# Side-chain replacements in a nanobody designed against a PqqD family protein

Target, a PqqD family protein from unclassified Theionarchaea: MYEKKPVKNKNTISRKIEDETLVLDLQTKQYHILNETAGKIWELSDGEHTVAEIAEEICKEFDASVDVVKEDVLHTLEGLSKVGVIVME

Starting nanobody (VHH): QVQLVESGGGLVQAGGSLRLSCAASGRTSSIIVMGWYRQAPGKQRELVAAISRGGITIYGDFVKGRFTISRGNAKNTVYLQMNSLSVEDTAVYYCAAELDYDGVSVLSYFPEDAYWGQGTQVTVSS

Co-folded model of the target and the binder:
């Protein structure tokens, strides 16, 4: 699971507004609002980072254990995948 | 653990205005998005407007600039100012709140995990 590389669905567009990120799914016409941490995970979901690598990048910005961050990153990615805005490779 | 109370609905003539209010109580610090949905008889519930904790606003396509969502000073209350009302705006209007369970809050077409108010009727007569 940590070796998978999440990638944004090609039919989405997004914009960062202050600490939040607005994502529009052009296929479903649904909007999604991501908090600051979810927005960073979203930005790193480019098909070139594994879940483990995303967690390492998040850890650089927070004083938290990597094991806790890995679980939070997975939970966020599962939420984004469930609504169809990312694909886990 | 979150309760939502709507008010301000009622009967109004076409072209008129109404202001809806929704007050949240309970564990409101976890609310990341509040909004308004509506459901007319025989139709699916649809997004009217939503506002995030950070102030991002989203409107349904049918709103066309007629409605404005805003937040009260305490940020536990949201308002929907509804202007230029037409008969087609007749519906039950529901307040909804989405909680931040995992660092992700997503606003869906019909959010299954949201807390809902009981609804307030808006009736526009010609």
């Amino acid at each position: 699971m940590y070796e998978k590389k999440p990638v944004k669905n090609k039919n989405t567009i997004s914009r960062k507004i202050e600490d939040e990120t607005l994502v529009l799914d052009l296929q479903t016409k649904q909007y999604h609002i991501l908090n600051e941490t979810a927005g960073k995970i979203w930005e790193l979901s480019d098909g070139e980072h594994t879940v483990a690598e995303i967690a390492e990048e998040i850890c650089k910005e927070f004083d938290a254990s990597v094991d806790v961050v890995k679980e939070d990153v997975l939970h966020t990615l599962e939420g984004l995948s469930k609504v169809g805005v990312i694909v886990m490779e | 653990q979150v309760q939502l109370v709507e008010s301000g609905g009622g009967l109004v003539q076409a072209g008129g205005s109404l202001r809806l209010s929704c007050a949240a109580s309970g564990r409101t610090s976890s609310i990341i998005v509040m909004g308004w949905y509506r459901q007319a008889p025989g139709k699916q519930r649809e997004l009217v407007a939503a506002i995030s904790r950070g102030g991002i606003t989203i409107y349904g396509d049918f709103v066309k600039g007629r409605f404005t969502i805003s937040r009260g000073n305490a940020k536990n209350t949201v308002y929907l100012q509804m202007n230029s009302l037409s008969v087609e705006d007749t519906a039950v209007y529901y307040c909804a709140a989405e909680l931040d369970y995992d660092g992700v809050s997503v606003l869906s077409y019909f959010p299954e995990d949201a807390y809902w108010g009981q609804g307030t009727q808006v009736t526009v007569s010609s």

The site combined target strands, bearing Ile17, Glu20, Leu22 and Lys29 to Leu34, with the loop residue Asn35 and a helix bearing His75 to Val83. The binder's CDR1 touched target Ile33, CDR2 lay over the strands near target Glu20, and CDR3 reached from the strands to the helix. Numbering is sequential along each chain and follows no antibody scheme. All structures and binding outcomes described here were computed, not measured.

Each variant was made from the incumbent, the best design up to that point.

## 1. Gly54His and Tyr109Glu

Carrying Gly54His and Tyr109Glu, the binder was predicted to be greatly impaired in binding relative to the starting design, which remained the incumbent. In CDR2, the Gly54 backbone had hydrogen-bonded to target Glu20; in CDR3, Tyr109 had rested against target Gln30. The variant could not be placed reliably, leaving no new contacts to explain the loss.

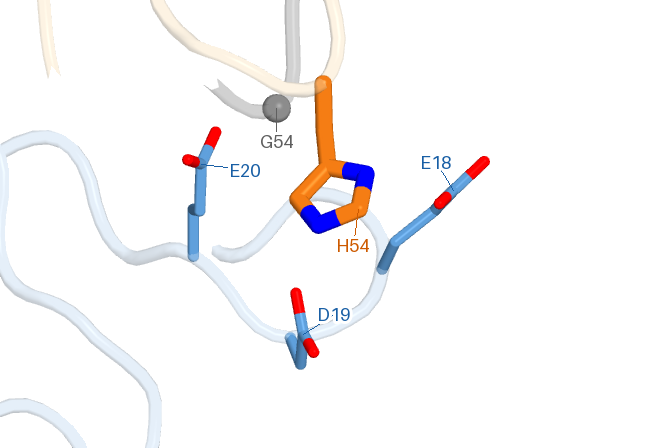
Gly54His beside target Glu18, Asp19 and Glu20, with the old residue in gray, the new side chain in orange and target residues in blue. The close-ups each come from a single predicted structure, whose polar contacts are dashed; the text counts only contacts that most of the models share.

## 2. Asp102Glu and Leu107Gly

Under Asp102Glu and Leu107Gly, both in CDR3, predicted binding was worse. Glu102 kept the backbone hydrogen bond to target Thr76 but brought its negative charge near target Asp72. Gly107 lost the leucine's packing against target Tyr31, although other binder residues now met that ring. Charge repulsion, lost hydrophobic contact or both may have been responsible.

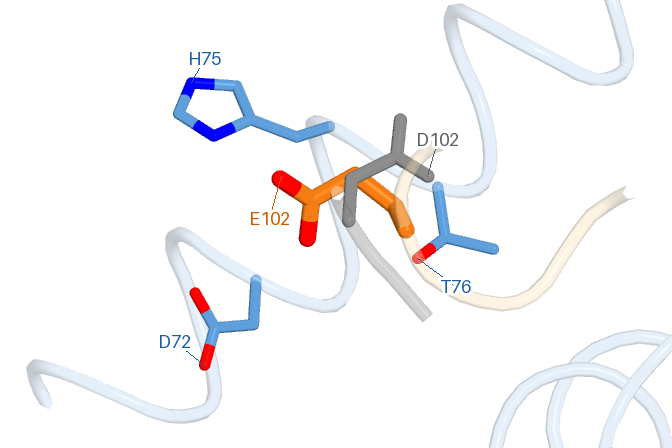
Asp102Glu with target Asp72, His75 and Thr76.

## 3. Asp100Thr and Ser105Ile

Introduced into CDR3, Asp100Thr and Ser105Ile gave a severely compromised predicted affinity. Asp100 had hydrogen-bonded to target Asn35, while Ser105 had only grazed target Ile33. Branched side chains may have fitted this stretch poorly, but no dependable complex emerged to test the idea.

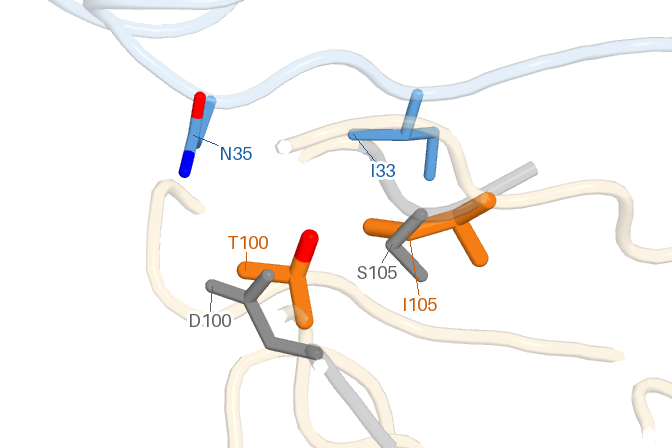
Ser105Ile and Asp100Thr with target Ile33 and Asn35.

## 4. Gly54Lys and Gly103Phe

Under Gly54Lys and Gly103Phe, the interface was expected to become much weaker. Gly54 had bonded through its backbone to target Glu20, and Gly103 in CDR3 had lightly touched target Asn35 and Ala38. Both replacements put bulk where there had been no side chain, so crowding was plausible, although the variant's position remained uncertain.

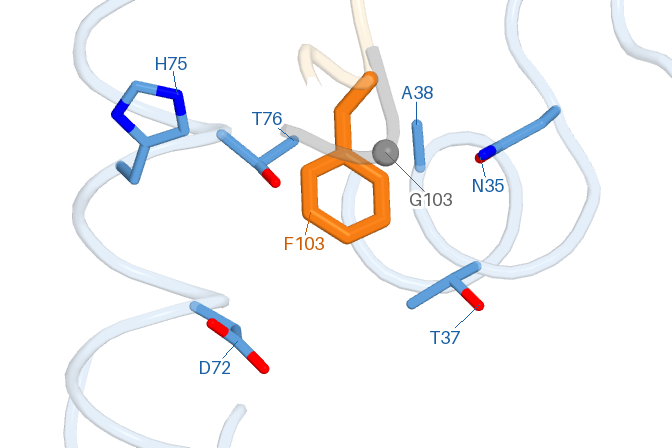
Gly103Phe with target Asn35, Ala38, Asp72 and Thr76.

## 5. Gly54Arg

Carrying Gly54Arg alone, the binder was impaired in predicted binding. Arg54 retained the backbone hydrogen bond to target Glu20, packed against that residue and formed a salt bridge with target Asp19. Elsewhere, binder Asp102 lost contact with target His75. The local gains did not explain the decline; glycine's conformational freedom may have been worth more than the added charge pair.

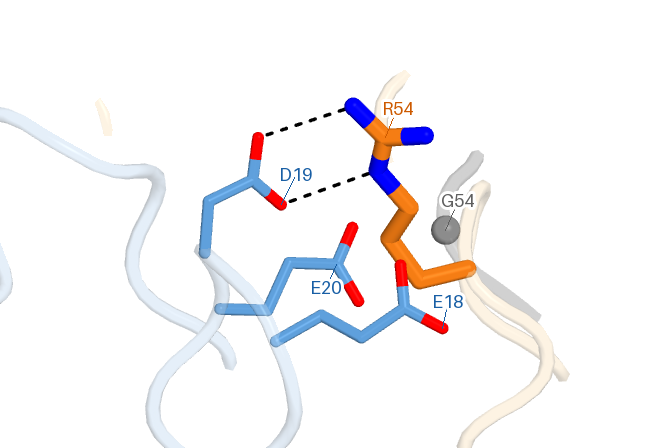
Gly54Arg with target Glu18, Asp19 and Glu20.

## 6. Arg53Gln and Ile58Thr

Under Arg53Gln and Ile58Thr, both in CDR2, computed binding was far worse. Arg53 had scarcely reached target Glu20, whereas Ile58 had packed against target Leu22 and Tyr31. The pair removed a positive charge near an acidic patch and reduced hydrophobic surface, but without a reliable complex neither could be singled out.

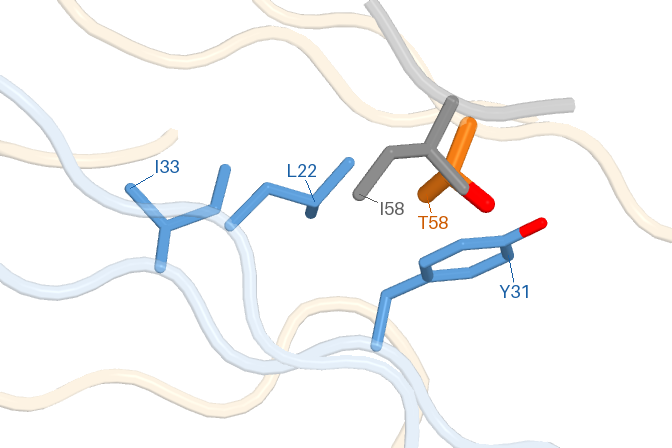
Ile58Thr with target Leu22, Tyr31 and Ile33.

## 7. Ser105Ala and Ser108Asn

Introduced into CDR3, Ser105Ala and Ser108Asn gave an improved predicted affinity, and both were carried forward. The serines had made only marginal contact. Ala105 now formed a main-chain hydrogen bond with the backbone of target Ile33, while Asn108 bonded to the backbone of target Lys29 and Tyr31 and packed against Gln30 and Tyr31. Closer pairing with the target strand probably outweighed some packing lost by binder Ile58, Val106 and Tyr109. An asparagine amide suits an exposed backbone because it both donates and accepts hydrogen bonds.

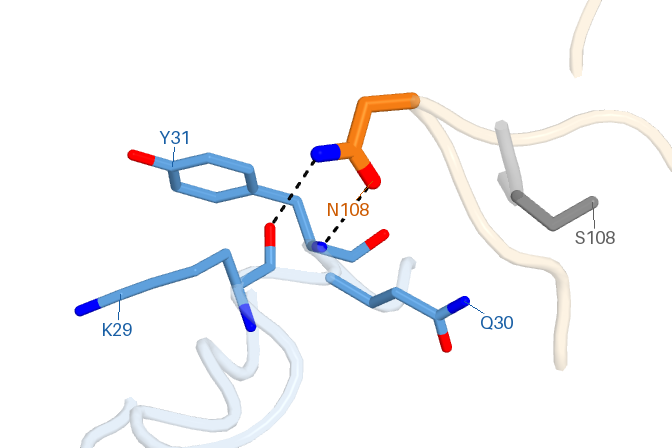
Ser108Asn with target Lys29, Gln30 and Tyr31, the old binder superposed on the new pose.

## 8. Leu107Asp and Tyr109Leu

Under Leu107Asp and Tyr109Leu, the modelled interface became much weaker than that of the new incumbent. Leu107 had paired backbone to backbone with target Tyr31 and packed against target Tyr31 and Ile33; Tyr109 had merely brushed target Gln30. No trustworthy arrangement was obtained, but a carboxylate would probably be costly to bury against that largely nonpolar patch.

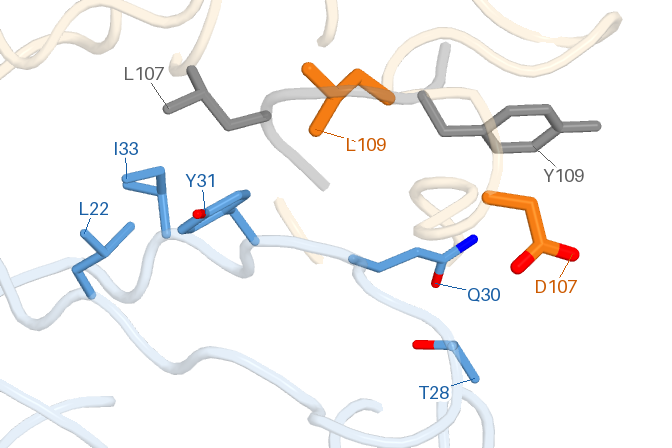
Leu107Asp and Tyr109Leu with target Gln30, Tyr31 and Ile33, the variant superposed on the earlier pose.

## 9. Gly54Asn and Tyr109Phe

Carrying Gly54Asn and Tyr109Phe, the binder was predicted to be greatly impaired in binding. Asn54 hydrogen-bonded to target Asp19 and touched Glu20, but the backbone bond to Glu20 disappeared, as did packing between binder Ile56 and target Ile33. Phe109, like the tyrosine, hardly met target Gln30. The contacts suggested a disturbed CDR2, although the two replacements were not separated.

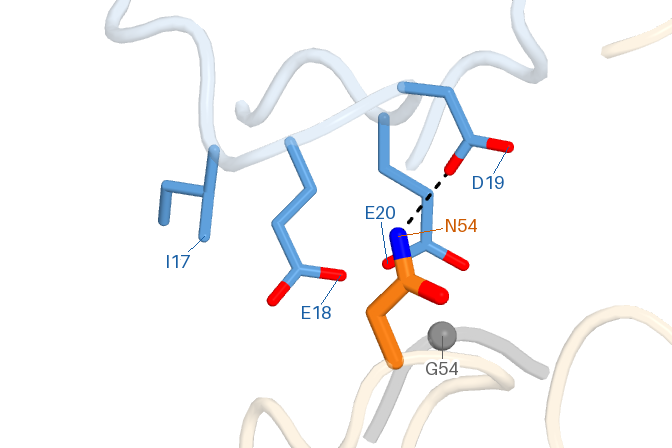
Gly54Asn with target Ile17, Glu18, Asp19 and Glu20.

## 10. Asp102Phe and Val106Gly

Under Asp102Phe and Val106Gly, predicted binding was better, and both entered the incumbent. Phe102 kept the backbone hydrogen bond to target Thr76 and packed against Thr76 as well as His75. Gly106 gave up the valine's contact with target Gln30, while binder Tyr109 settled against target Gln30 and His32 and hydrogen-bonded to the latter. The aromatic ring may have covered the helix better than aspartate, and the glycine may have made room for Tyr109.

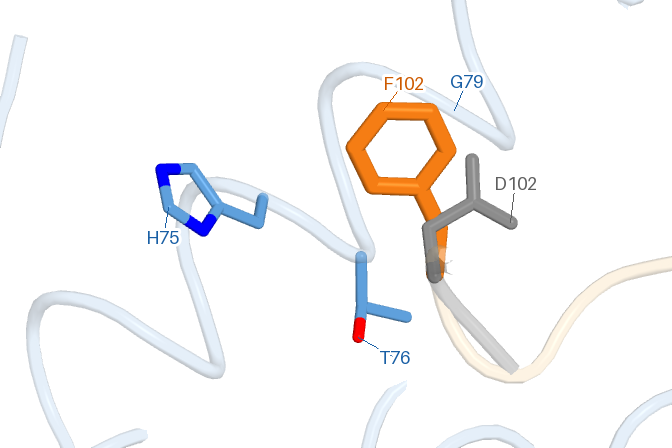
Asp102Phe with target His75, Thr76 and Gly79.

## 11. Val104Ile

Introduced into CDR3, Val104Ile left predicted affinity essentially conserved and was not retained. Val104 had packed against target Leu34 and Leu80, between strand and helix. Ile104 kept Leu80 but exchanged Leu34 for target Thr76 and Gly79, so the extra carbon appeared to redistribute packing without net benefit.

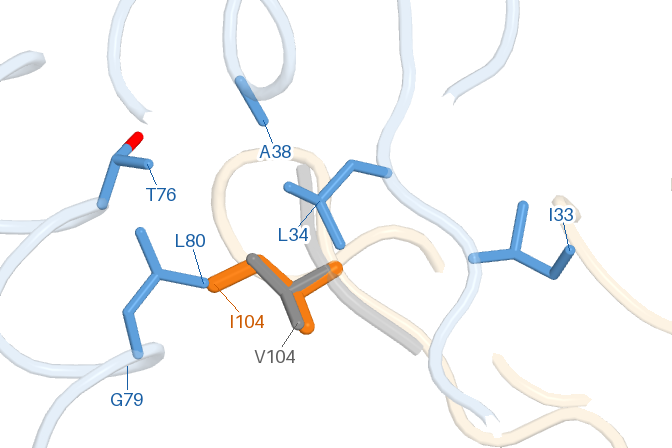
Val104Ile with target Leu34, Thr76, Gly79 and Leu80.

## 12. Tyr109Asp

Under Tyr109Asp, the interface was expected to become weaker. Asp109 still packed against target Gln30 and gained a hydrogen bond to it, but the tyrosine's packing and hydrogen bond with target His32 were gone. The short acidic side chain apparently could not span both residues as the phenol had.

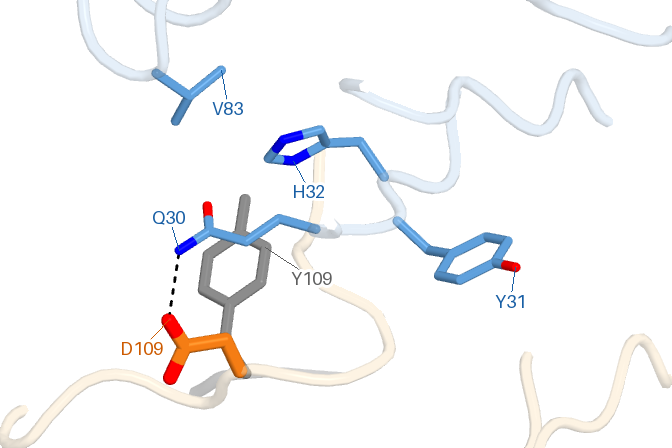
Tyr109Asp with target Gln30, Tyr31, His32 and Val83.

## 13. Phe102Asp and Gly103Pro

Carrying Phe102Asp and Gly103Pro, the binder was severely impaired in computed binding. Position 102 lost its hold on target His75 and Thr76. Pro103 packed against target Thr76 but lacked the glycine's main-chain hydrogen bond with target Asn35, and binder Val104 left target Leu34 and met His32. Proline, which has no amide hydrogen and restricts the backbone, may have distorted the loop, compounding the loss of the aromatic ring.

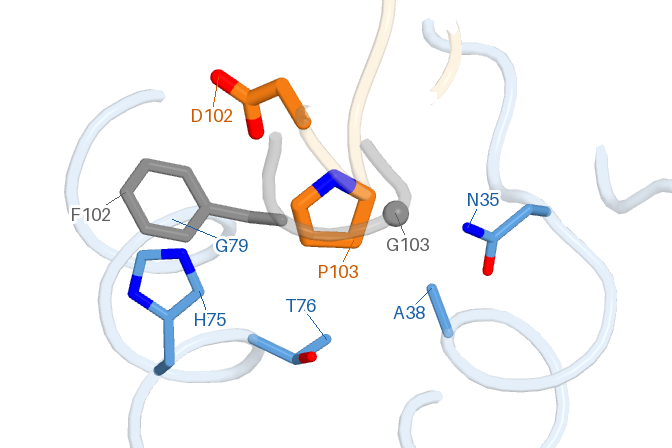
Gly103Pro and Phe102Asp with target Asn35, His75 and Thr76.

## 14. Ile56Lys and Asn108Leu

Under Ile56Lys and Asn108Leu, predicted binding was far worse. Ile56 in CDR2 had lain against target Ile17 and Ile33, and Asn108 had bonded to the backbone of target Lys29 and Tyr31. Lysine brings charge to a hydrophobic contact, and a leucine side chain cannot form hydrogen bonds. Either mismatch could have mattered, but the variant's binding mode was unresolved.

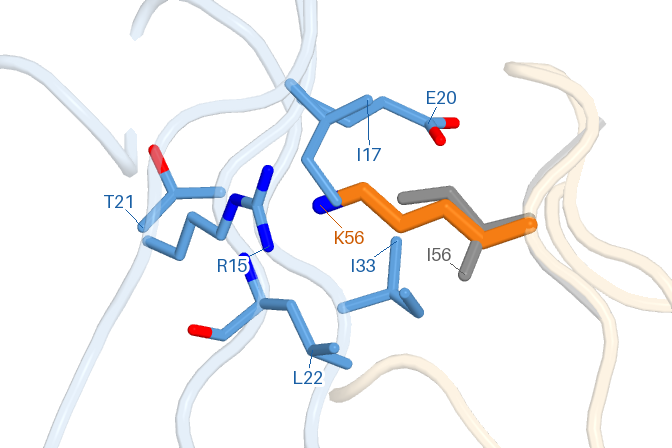
Ile56Lys with target Ile17, Glu20, Leu22 and Ile33, the variant superposed on the earlier pose.

## 15. Gly103Tyr and Val104Met

Introduced together, Gly103Tyr and Val104Met gave a greatly compromised predicted affinity. Tyr103 made only glancing contacts and lost the main-chain bond with target Asn35. Met104 kept target Leu80 but not Leu34, and the backbone of binder Phe102 no longer bonded to target Thr76. The larger residues probably kept the loop from seating closely.

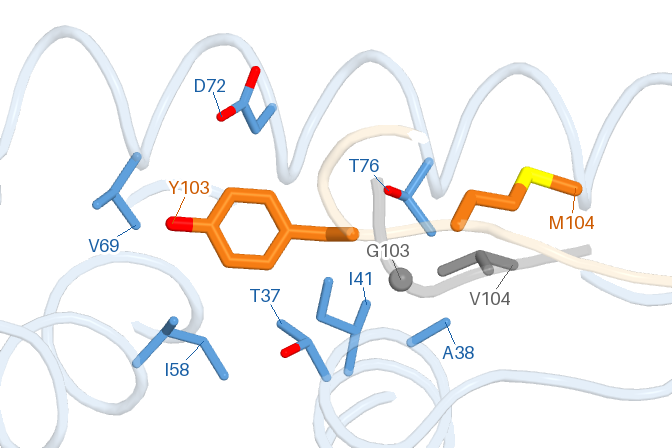
Gly103Tyr and Val104Met with target Ala38, Asp72 and Thr76, the old binder superposed on the new pose.

## 16. Gly103Ile

Under Gly103Ile alone, the modelled interface became much weaker. The main-chain bond with target Asn35 gave way to a faint contact with target Thr76, and new packing of binder Phe102 against target Asp72 did not compensate. This variant isolated position 103 and suggested, consistent with the earlier paired replacements, that close approach to target Asn35 depended on glycine's small size or flexibility.

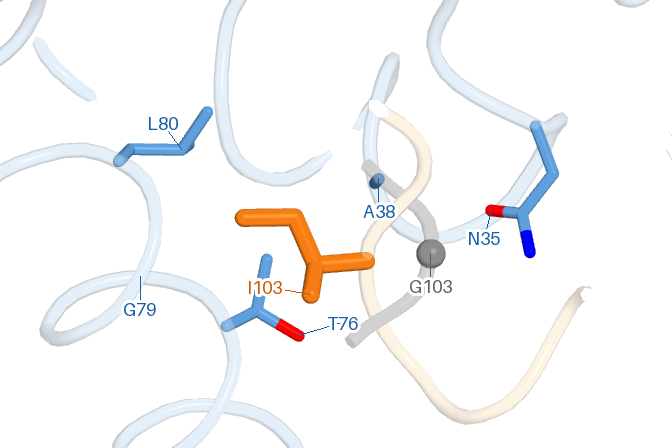
Gly103Ile with target Asn35, Ala38 and Thr76.

## 17. Ile32Leu

Carrying Ile32Leu in CDR1, the binder was improved in predicted binding and became the incumbent. Leu32 packed against target Ile33, as the isoleucine had, so the local contact did not explain the gain. In CDR3, Tyr101 gained packing and a backbone hydrogen bond with target His75, and Phe102 reached target Glu78. The bonds from binder Asp100 to target Asn35 and from Phe102 to target Thr76 were lost. The altered branching may have let CDR3 resettle along the helix.

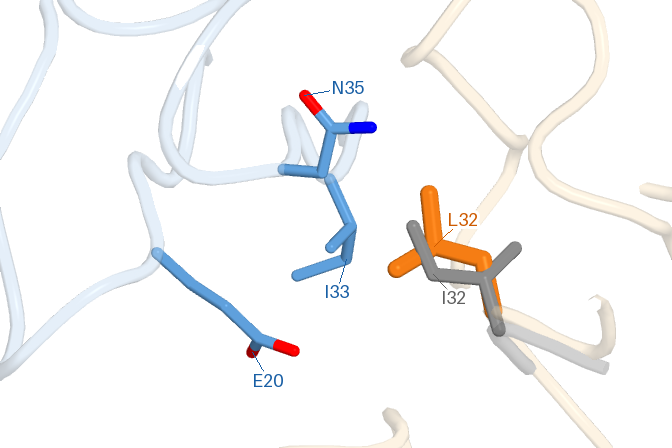
Ile32Leu with target Glu20, Ile33 and Asn35.

## 18. Phe102His and Gly103Leu

Under Phe102His and Gly103Leu, computed binding was far worse. His102 only skimmed target Asn35 and His75, where the phenylalanine had covered His75, Glu78 and Gly79, and Leu103 lost the main-chain bond with target Asn35. The binder shifted, separating its Leu32 from target Ile33 and breaking the bond from its Tyr101 to target His75. Loss of Gly103 was again a plausible cause, although the more polar histidine may have contributed.

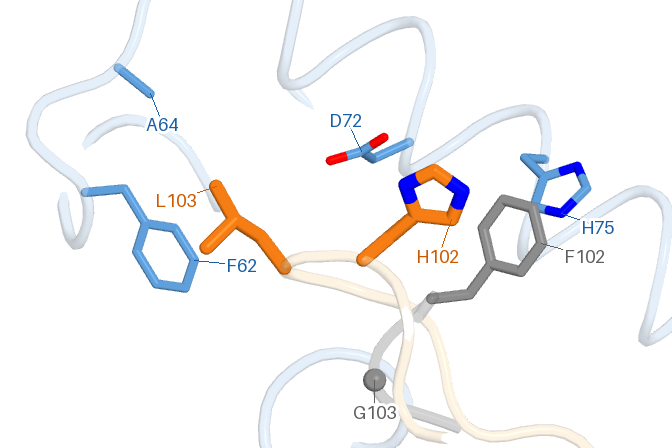
Gly103Leu and Phe102His with target Phe62, Ala64, Asp72 and His75, the old binder superposed on the new pose.

## The final design

The best design was variant 17, which combined Ile32Leu, Asp102Phe, Ser105Ala, Val106Gly and Ser108Asn. It was predicted to bind far better than the starting nanobody, and its interface was modelled with confidence.

Final sequence: QVQLVESGGGLVQAGGSLRLSCAASGRTSSILVMGWYRQAPGKQRELVAAISRGGITIYGDFVKGRFTISRGNAKNTVYLQMNSLSVEDTAVYYCAAELDYFGVAGLNYFPEDAYWGQGTQVTVSS

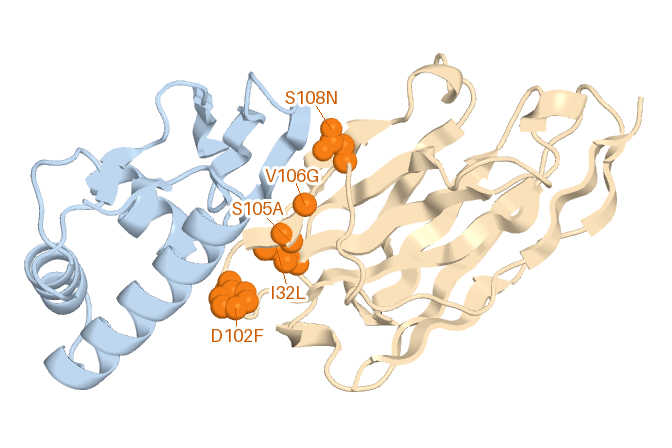
The whole final complex, with the target in pale blue, the binder in pale orange and side chains that differ from the start as orange spheres.

## What the predictions favored

The predictions favored a CDR3 that followed the target backbone closely. Binder Gly103, Ala105 and Leu107 made main-chain hydrogen bonds with target Asn35, Ile33 and Tyr31, respectively, and the polar Asn108 extended the pairing to target Lys29. Small residues at 105 and 106 accompanied the gains, although each arrived with a second replacement.

Around this segment, the preferred binder had phenylalanine at 102, lying with Tyr101 against the helix near target His75; valine or isoleucine at 104 against target Leu80; and tyrosine at 109 spanning target Gln30 and His32. Aliphatic side chains at binder positions 32, 33, 56, 58 and 107 covered the patch formed by target Ile17, Tyr31 and Ile33, with leucine preferred over isoleucine at 32. Binder Ser52 and the Gly54 backbone held target Glu20.

The predictions argued most consistently against replacing binder Gly103 or Gly54, even when a side chain at 54 added a salt bridge. They also disfavored aspartate at 109. On the less direct evidence of paired replacements, they discouraged acidic residues at 102, charged or polar residues at 56, 58 and 107, and a nonpolar residue at 108.